Engineer: The target is N5-carboxyaminoimidazole ribonucleotide mutase: MASEKKKIAQSASKASSAKTDASKTPDVGIIMGSDSDLETMKEAAKVLHEFKIPYEIRVISAHRTPDDMAEYAKTAIDRGLKVIIAGAGGAAHLPGMTASHTTLPVIGVPVVSRTLGGIDSLYSIVQMPAGIPVATVAIGNAKNAGLLAAQILSIADKSLQNKLQEYRQSMAEESRAKNKKL

The starting minibinder is: QSGKELWRRRQRNYFTRLAQEDEADLERREREKEENGGKETEEEKEETEDAENIYKYALRMIKELQ

This is the structural model for those sequences.
Amino acid sequence: MASEKKKIAQSASKASSAKTDASKTPDVGIIMGSDSDLETMKEAAKVLHEFKIPYEIRVISAHRTPDDMAEYAKTAIDRGLKVIIAGAGGAAHLPGMTASHTTLPVIGVPVVSRTLGGIDSLYSIVQMPAGIPVATVAIGNAKNAGLLAAQILSIADKSLQNKLQEYRQSMAEESRAKNKKL
Amino acid sequence: QSGKELWRRRQRNYFTRLAQEDEADLERREREKEENGGKETEEEKEETEDAENIYKYALRMIKELQ
């Protein structure tokens, strides 16, 4: 009883907090099918935060609230979103169903599932029919989804493009520094 | 001809394929249940309900996009 009330309050608080975390109109929407996906999907949010990209993060079940999913996707471009990152596990239809309702780029994150390690998630997301693409990253790799969203946004944002170049340089310097420790 | 008409056709195609895949999945789940004496775990029940919800939504979308 108490844990169920806490889950409901926590879910509502996350939605409210995600909108509050973005001090501007968000450029990227991060959605997931269940709050159990948050540990994975928050890695995309961390990337966007580090690049100072305004984002929102929400739980939207394609299976249980498909009209909420459709409304989210249909209104996204008018709300100012440029990219949607969608994570789902198991029979992971949230990314594809979202992509079917918007012309915005959708990046799919296959979330690790209990029974098949995320292979079922990967296949459900990557096997889109021609005409409605989903750009799919590796199982569990929400960090790369955040980076890809930043790369998409950088096409029209030179400052962000420079930040991405600096990010790649800092990774190279980190790798060289590890060799010094050998 | 129009961009709007092409987009609707691609949406219909996606939901048609989704409905076909989910129908096959639901038929398989029913056969497996029958082979197991009508028994399902709670997880299997939830997965079947989820598939049924997706199937119904896909059928509705196909009709709306005609």

Analyst: All structures and binding effects discussed here are computed predictions, not measurements.

Engineer: The first variant combines R10Y and Q11W in the binder's first helix. R10 rests against target G131 and I132, and Q11 hydrogen-bonds to the backbone of target S100. What happens?

Analyst: Predicted binding is far weaker than for the starting design, which remains the running best. The variant has no reliable placement, so its contacts are unknown. The bulky rings may crowd this surface, but neither can be blamed individually.

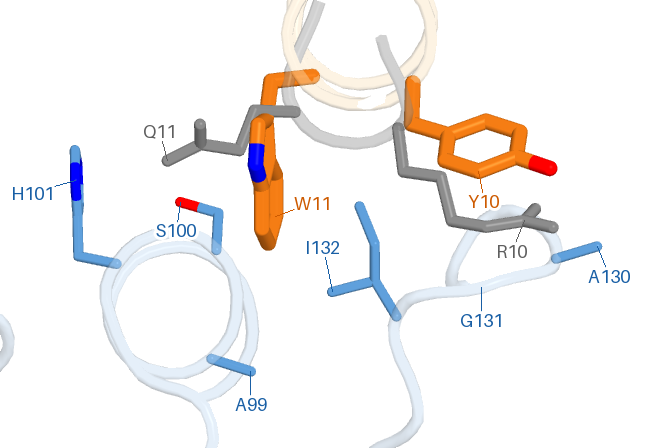
R10Y and Q11W near target S100, G131 and I132, with old side chains gray, new ones orange and target residues blue. In every panel, a dashed line is a polar contact in that particular model; some don't hold up in repeat predictions, and the text doesn't count them.

Engineer: What about W7K with D50S? Binder W7 lies against target T102 and I132. D50, on the second helix, touches target H63 and forms a salt bridge with R64.

Analyst: Predicted affinity decreases sharply, and the binding geometry is uncertain. Lysine lacks tryptophan's broad ring and serine lacks aspartate's charge, so lost packing and lost charge pairing could both contribute.

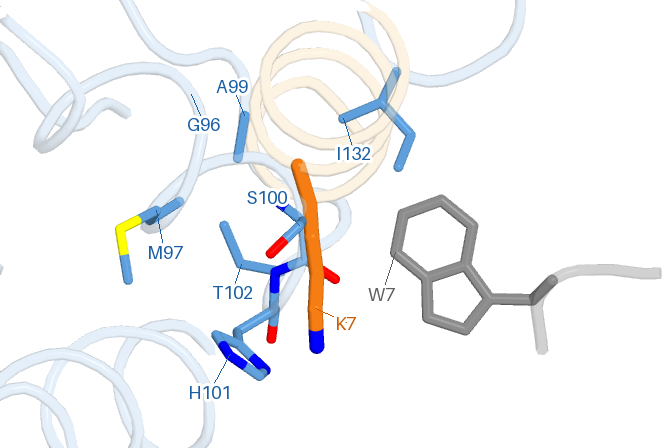
W7K near target T102 and I132, with the variant laid onto the starting pose.

Engineer: Next are Y57L and R60S, both on the second helix. Y57 sits against target P66, M69 and M97 and hydrogen-bonds to H101, while R60 pairs with target D67.

Analyst: This variant underperforms badly in silico and finds no dependable bound arrangement. Leucine remains hydrophobic but cannot make tyrosine's hydrogen bond, and serine cannot form a salt bridge. Either loss might matter.

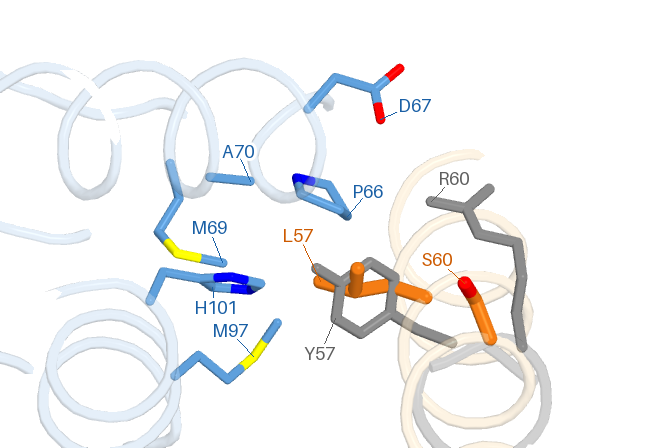
Y57L and R60S beside target P66, D67, M69 and H101.

Engineer: How do Y14D and I54A fare? Binder Y14 nestles among target G96, M97, S100, M128, P129 and I132, hydrogen-bonding to the M97 backbone. Binder I54 meets target A62, H63, H93 and M97.

Analyst: They are expected to reduce affinity greatly. The new contacts are unresolved, but placing a charge in a largely nonpolar pocket is probably costly, and alanine would fill little of isoleucine's space.

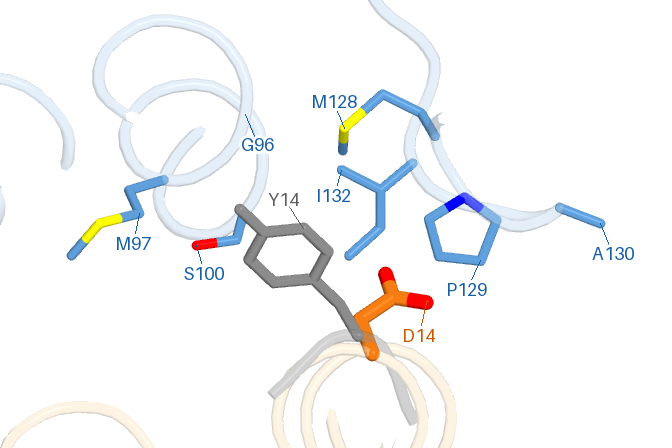
Y14D among target M97, M128, P129 and I132, superimposed on the starting pose.

Engineer: And N13D with F15Q? On the first helix, N13 only grazes target P129, while F15 leans on target S100 and H101.

Analyst: Predicted binding is much weaker, with no clear docking position. Losing the aromatic ring is a plausible cause, though the added negative charge cannot be excluded.

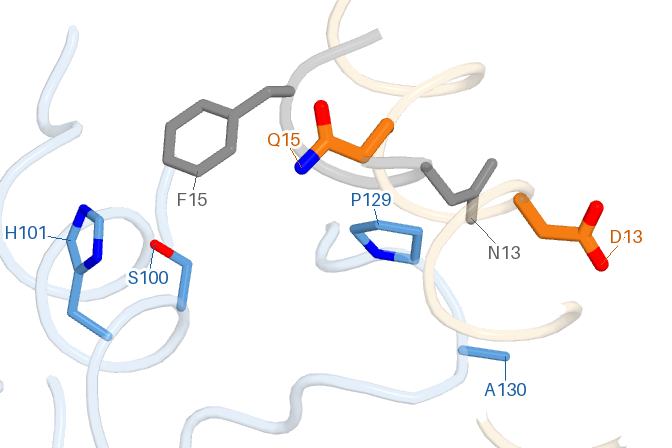
N13D and F15Q near target S100, H101 and P129, overlaid on the starting pose.

Engineer: Take E43K with Y57V. E43, on the second helix, has no lasting target contact, whereas Y57 engages target P66, M69, M97 and H101.

Analyst: Predicted affinity falls steeply, and the placement is unreliable. Valine is probably too short to span that patch, although the charge reversal at binder position 43 may also hurt.

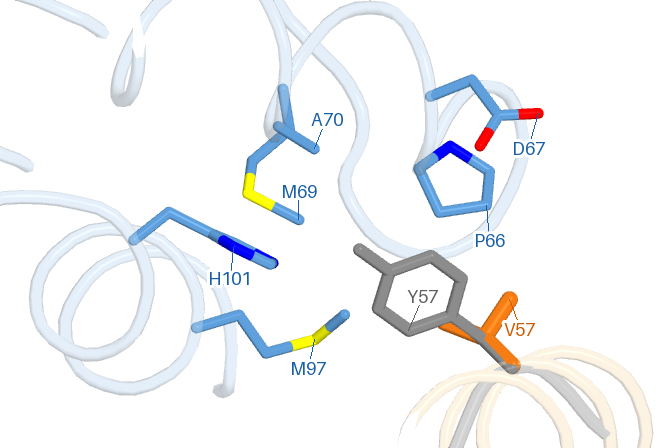
Y57V near target P66, M69, M97 and H101, laid onto the starting pose.

Engineer: What of Y14Q and I54F? Binder Y14 occupies the pocket by target M97 and P129, and I54 fits beside target H63 and H93.

Analyst: The pair underperforms by a wide margin in silico, leaving no trustworthy contacts. Glutamine is neutral, so buried charge cannot explain both Y14 variants. Ring loss could, but both also change I54, where phenylalanine may be too bulky.

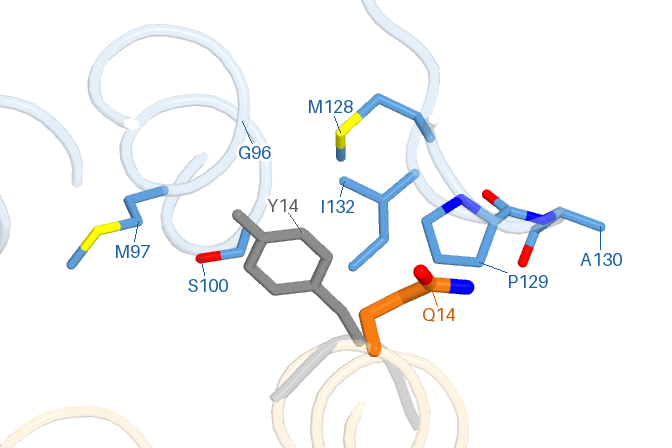
Y14Q among target M97, M128 and P129, superimposed on the starting pose.

Engineer: Now R10Y comes with Y57I. R10 touches the target loop at G131 and I132, and Y57 covers target P66, M69 and M97 while bonding to H101.

Analyst: Modelled binding is far weaker, with no settled orientation. Isoleucine offers neither a flat ring nor a hydroxyl, which may explain this, but R10Y is not tested alone.

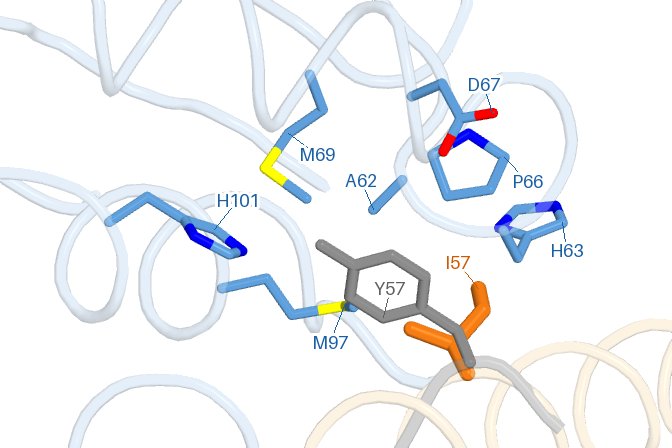
Y57I beside target P66, M69, M97 and H101.

Engineer: Suppose Y57I is paired with R10K instead, replacing the same arginine beside target G131 and I132?

Analyst: Again predicted affinity decreases greatly, and the geometry is unresolved. Keeping the positive charge does not rescue the design, which points toward Y57I without isolating it.

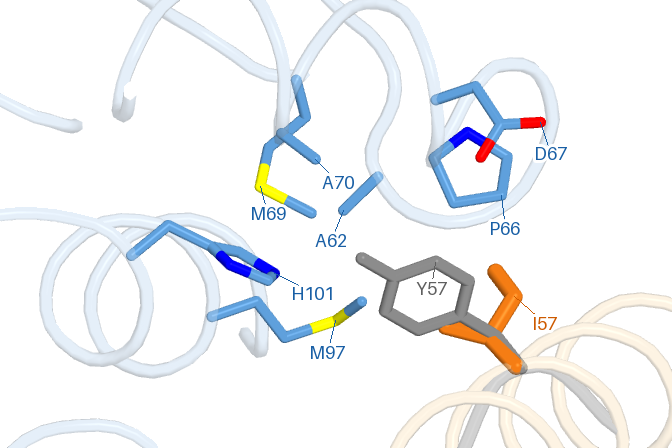
Y57I near target P66, M69 and H101, overlaid on the starting pose.

Engineer: Consider I54M and M61V on the second helix. I54 contacts target A62, H63, H93 and M97, and M61 touches target H101.

Analyst: Predicted binding is weaker, though the drop is less severe. Binder M54 keeps target H63, H93 and M97 but loses A62, and V61 makes no persistent contact. Binder E43 gains contact with target R114. Flexible methionine may fit less snugly than isoleucine, and valine may be too short to reach.

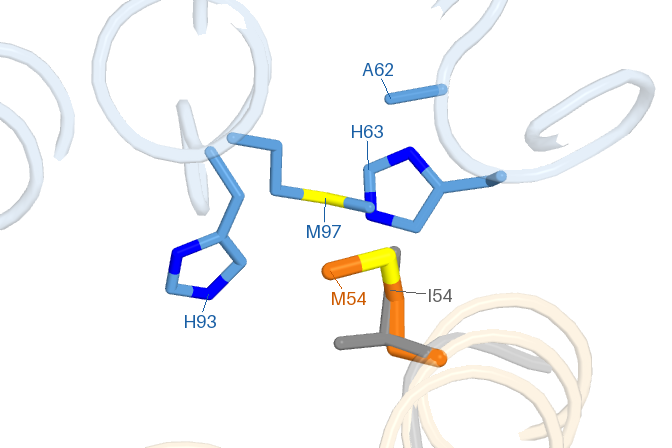
I54M among target A62, H63, H93 and M97.

Engineer: What happens with Y57I and R60M? Binder Y57 hydrogen-bonds to target H101 from the patch around M69, and R60 forms the salt bridge to target D67.

Analyst: A large loss of affinity is expected, and no bound position is convincing. Methionine keeps much of arginine's length without its charge, so the pair presumably gives up both polar interactions.

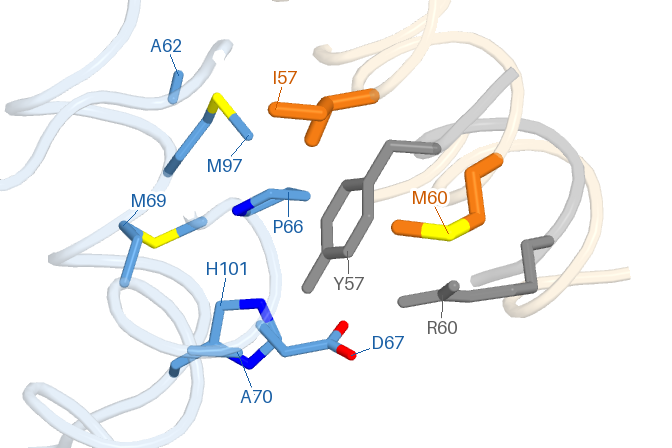
Y57I and R60M beside target P66, D67, M69 and H101.

Engineer: And R10M with Y57S? R10 lies along target G131 and I132, and Y57 against target P66, M69, M97 and H101.

Analyst: In silico it underperforms heavily, with contacts too uncertain to read. Serine has a hydroxyl but little reach or packing surface, so it probably cannot stand in for tyrosine. The share due to R10M is unknown.

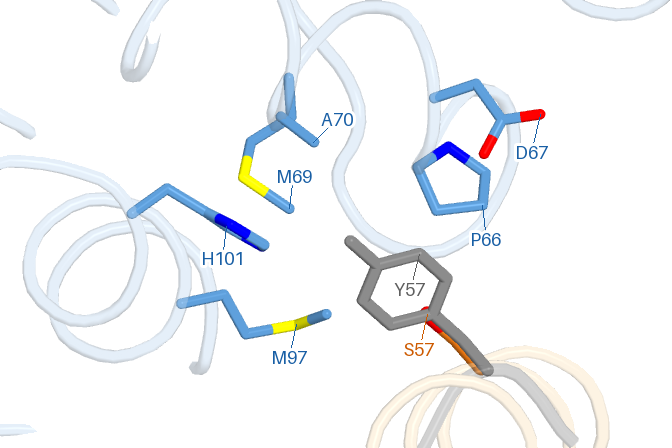
Y57S near target P66, M69, M97 and H101.

Engineer: How about W7R and M61E? Binder W7 covers target T102 and I132, and binder M61 rests on target H101.

Analyst: Computed binding is much weaker, without a credible placement. Both W7 variants trade a large ring for a positive charge, which may suit this patch poorly, but each carries another substitution.

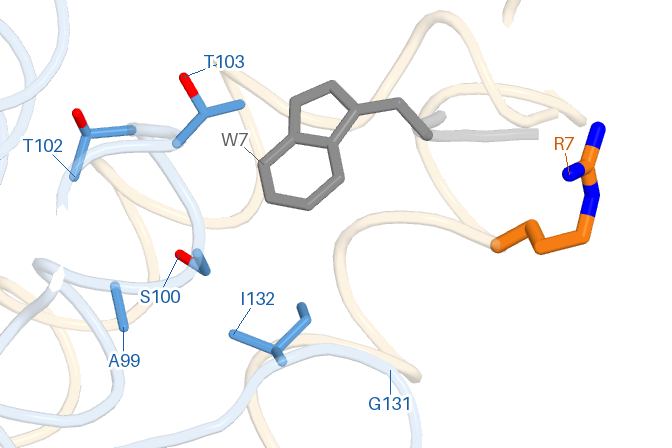
W7R near target T102 and I132, laid onto the starting pose.

Engineer: Next, N53L and Y57P. On the second helix, N53 hydrogen-bonds to the backbone of target H63, and Y57 reaches from target P66 to H101.

Analyst: Predicted affinity decreases drastically and the pose is uncertain, so the starting design is still the running best. Leucine's side chain cannot hydrogen-bond, and proline probably distorts the helix besides removing the aromatic ring.

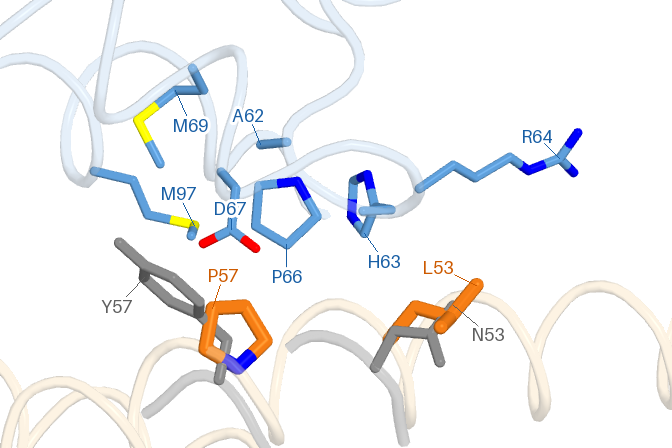
N53L and Y57P near target H63, P66 and M97, superimposed on the starting pose.

Engineer: What about F15Y and R17W on the first helix? F15 sits against target S100 and H101, and R17 against target P129.

Analyst: This variant outperforms the starting design in silico and becomes the running best. Binder Y15 hydrogen-bonds to target S100 and H101 and touches M97, while W17 covers target Q127 and P129. Elsewhere, binder E43 reaches target R114, I54 loses target H93, and M61 loses target H101. The added hydroxyl probably satisfies polar neighbors, and tryptophan's flat face suits proline, but their contributions cannot be separated.

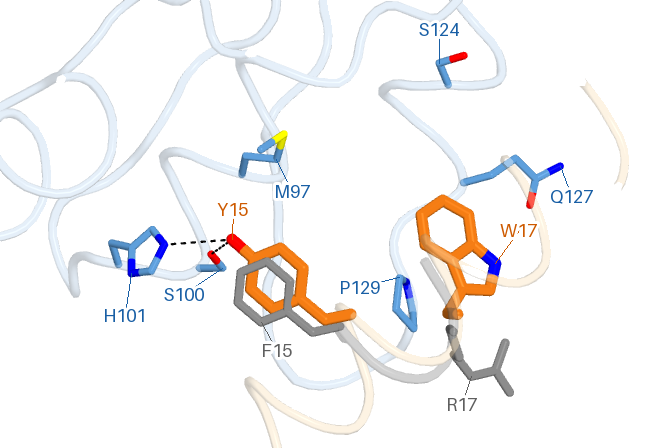
F15Y and R17W beside target S100, H101, Q127 and P129.

Engineer: With those carried forward, what do R10A and Q11R do? Binder R10 now touches just target G131, and Q11 bonds to the backbone of target S100.

Analyst: Predicted affinity increases over the running best, so both substitutions are kept. Binder A10 still touches target G131, suggesting that a long side chain is unnecessary there. R11 retains the backbone bond, lies along target S100 and I132, and hydrogen-bonds to H101. Binder W7 picks up target S100 and T102, and M61 regains target H101. Arginine's reach may explain the gain, though alanine could also help by favoring the helix.

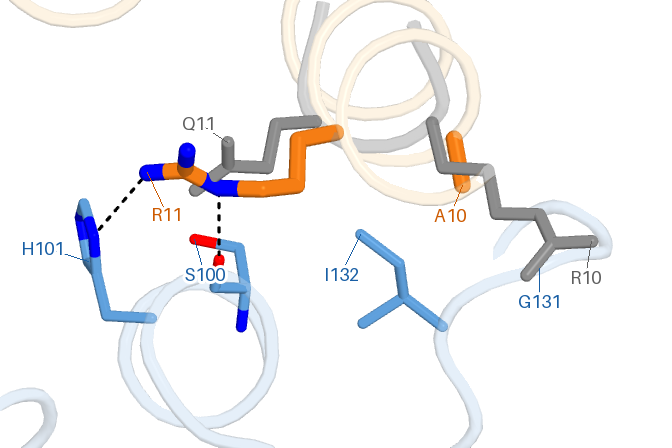
R10A and Q11R beside target S100, H101, G131 and I132.

Engineer: Which design is best overall?

Analyst: The one carrying R10A, Q11R, F15Y and R17W, with a confidently modelled interface and far stronger predicted binding than the start: QSGKELWRRARRNYYTWLAQEDEADLERREREKEENGGKETEEEKEETEDAENIYKYALRMIKELQ

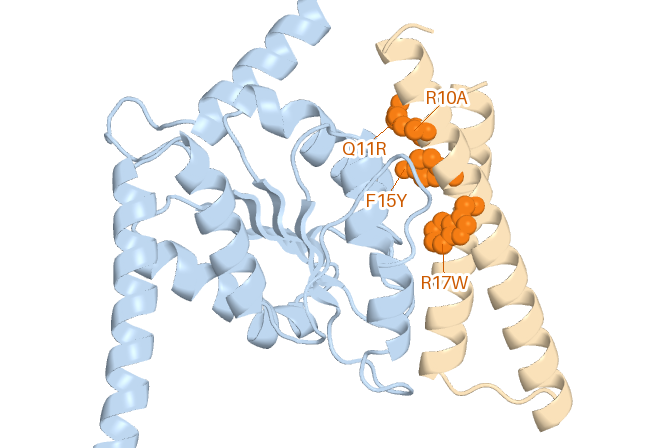
The final complex, with the target pale blue, the binder pale orange and side chains that differ from the start as orange spheres.

Engineer: So what does this target want from a binder?

Analyst: The predictions favor aromatic packing combined with hydrogen bonds around target M97, S100 and H101. On the binder's first helix, that means tyrosines at 14 and 15, tryptophans at 7 and 17 against target loops, and a long hydrogen-bond donor at 11, while position 10 can be small. Binder L18, never varied, adds nonpolar contact with target H93 and M97.

On the second helix, they favor tyrosine at 57, isoleucine at 54 and methionine at 61. Around these, binder N53 bonds to the target backbone, D50 pairs with target R64, R60 with target D67, and E43 and E47 with target R114.

The predictions disfavor variants that remove the aromatic ring at binder positions 7, 14, 15 or 57, drop the salt bridges at 50 or 60, or place bulky rings at both 10 and 11. Because every variant changes a pair of residues, each single-position preference remains an inference.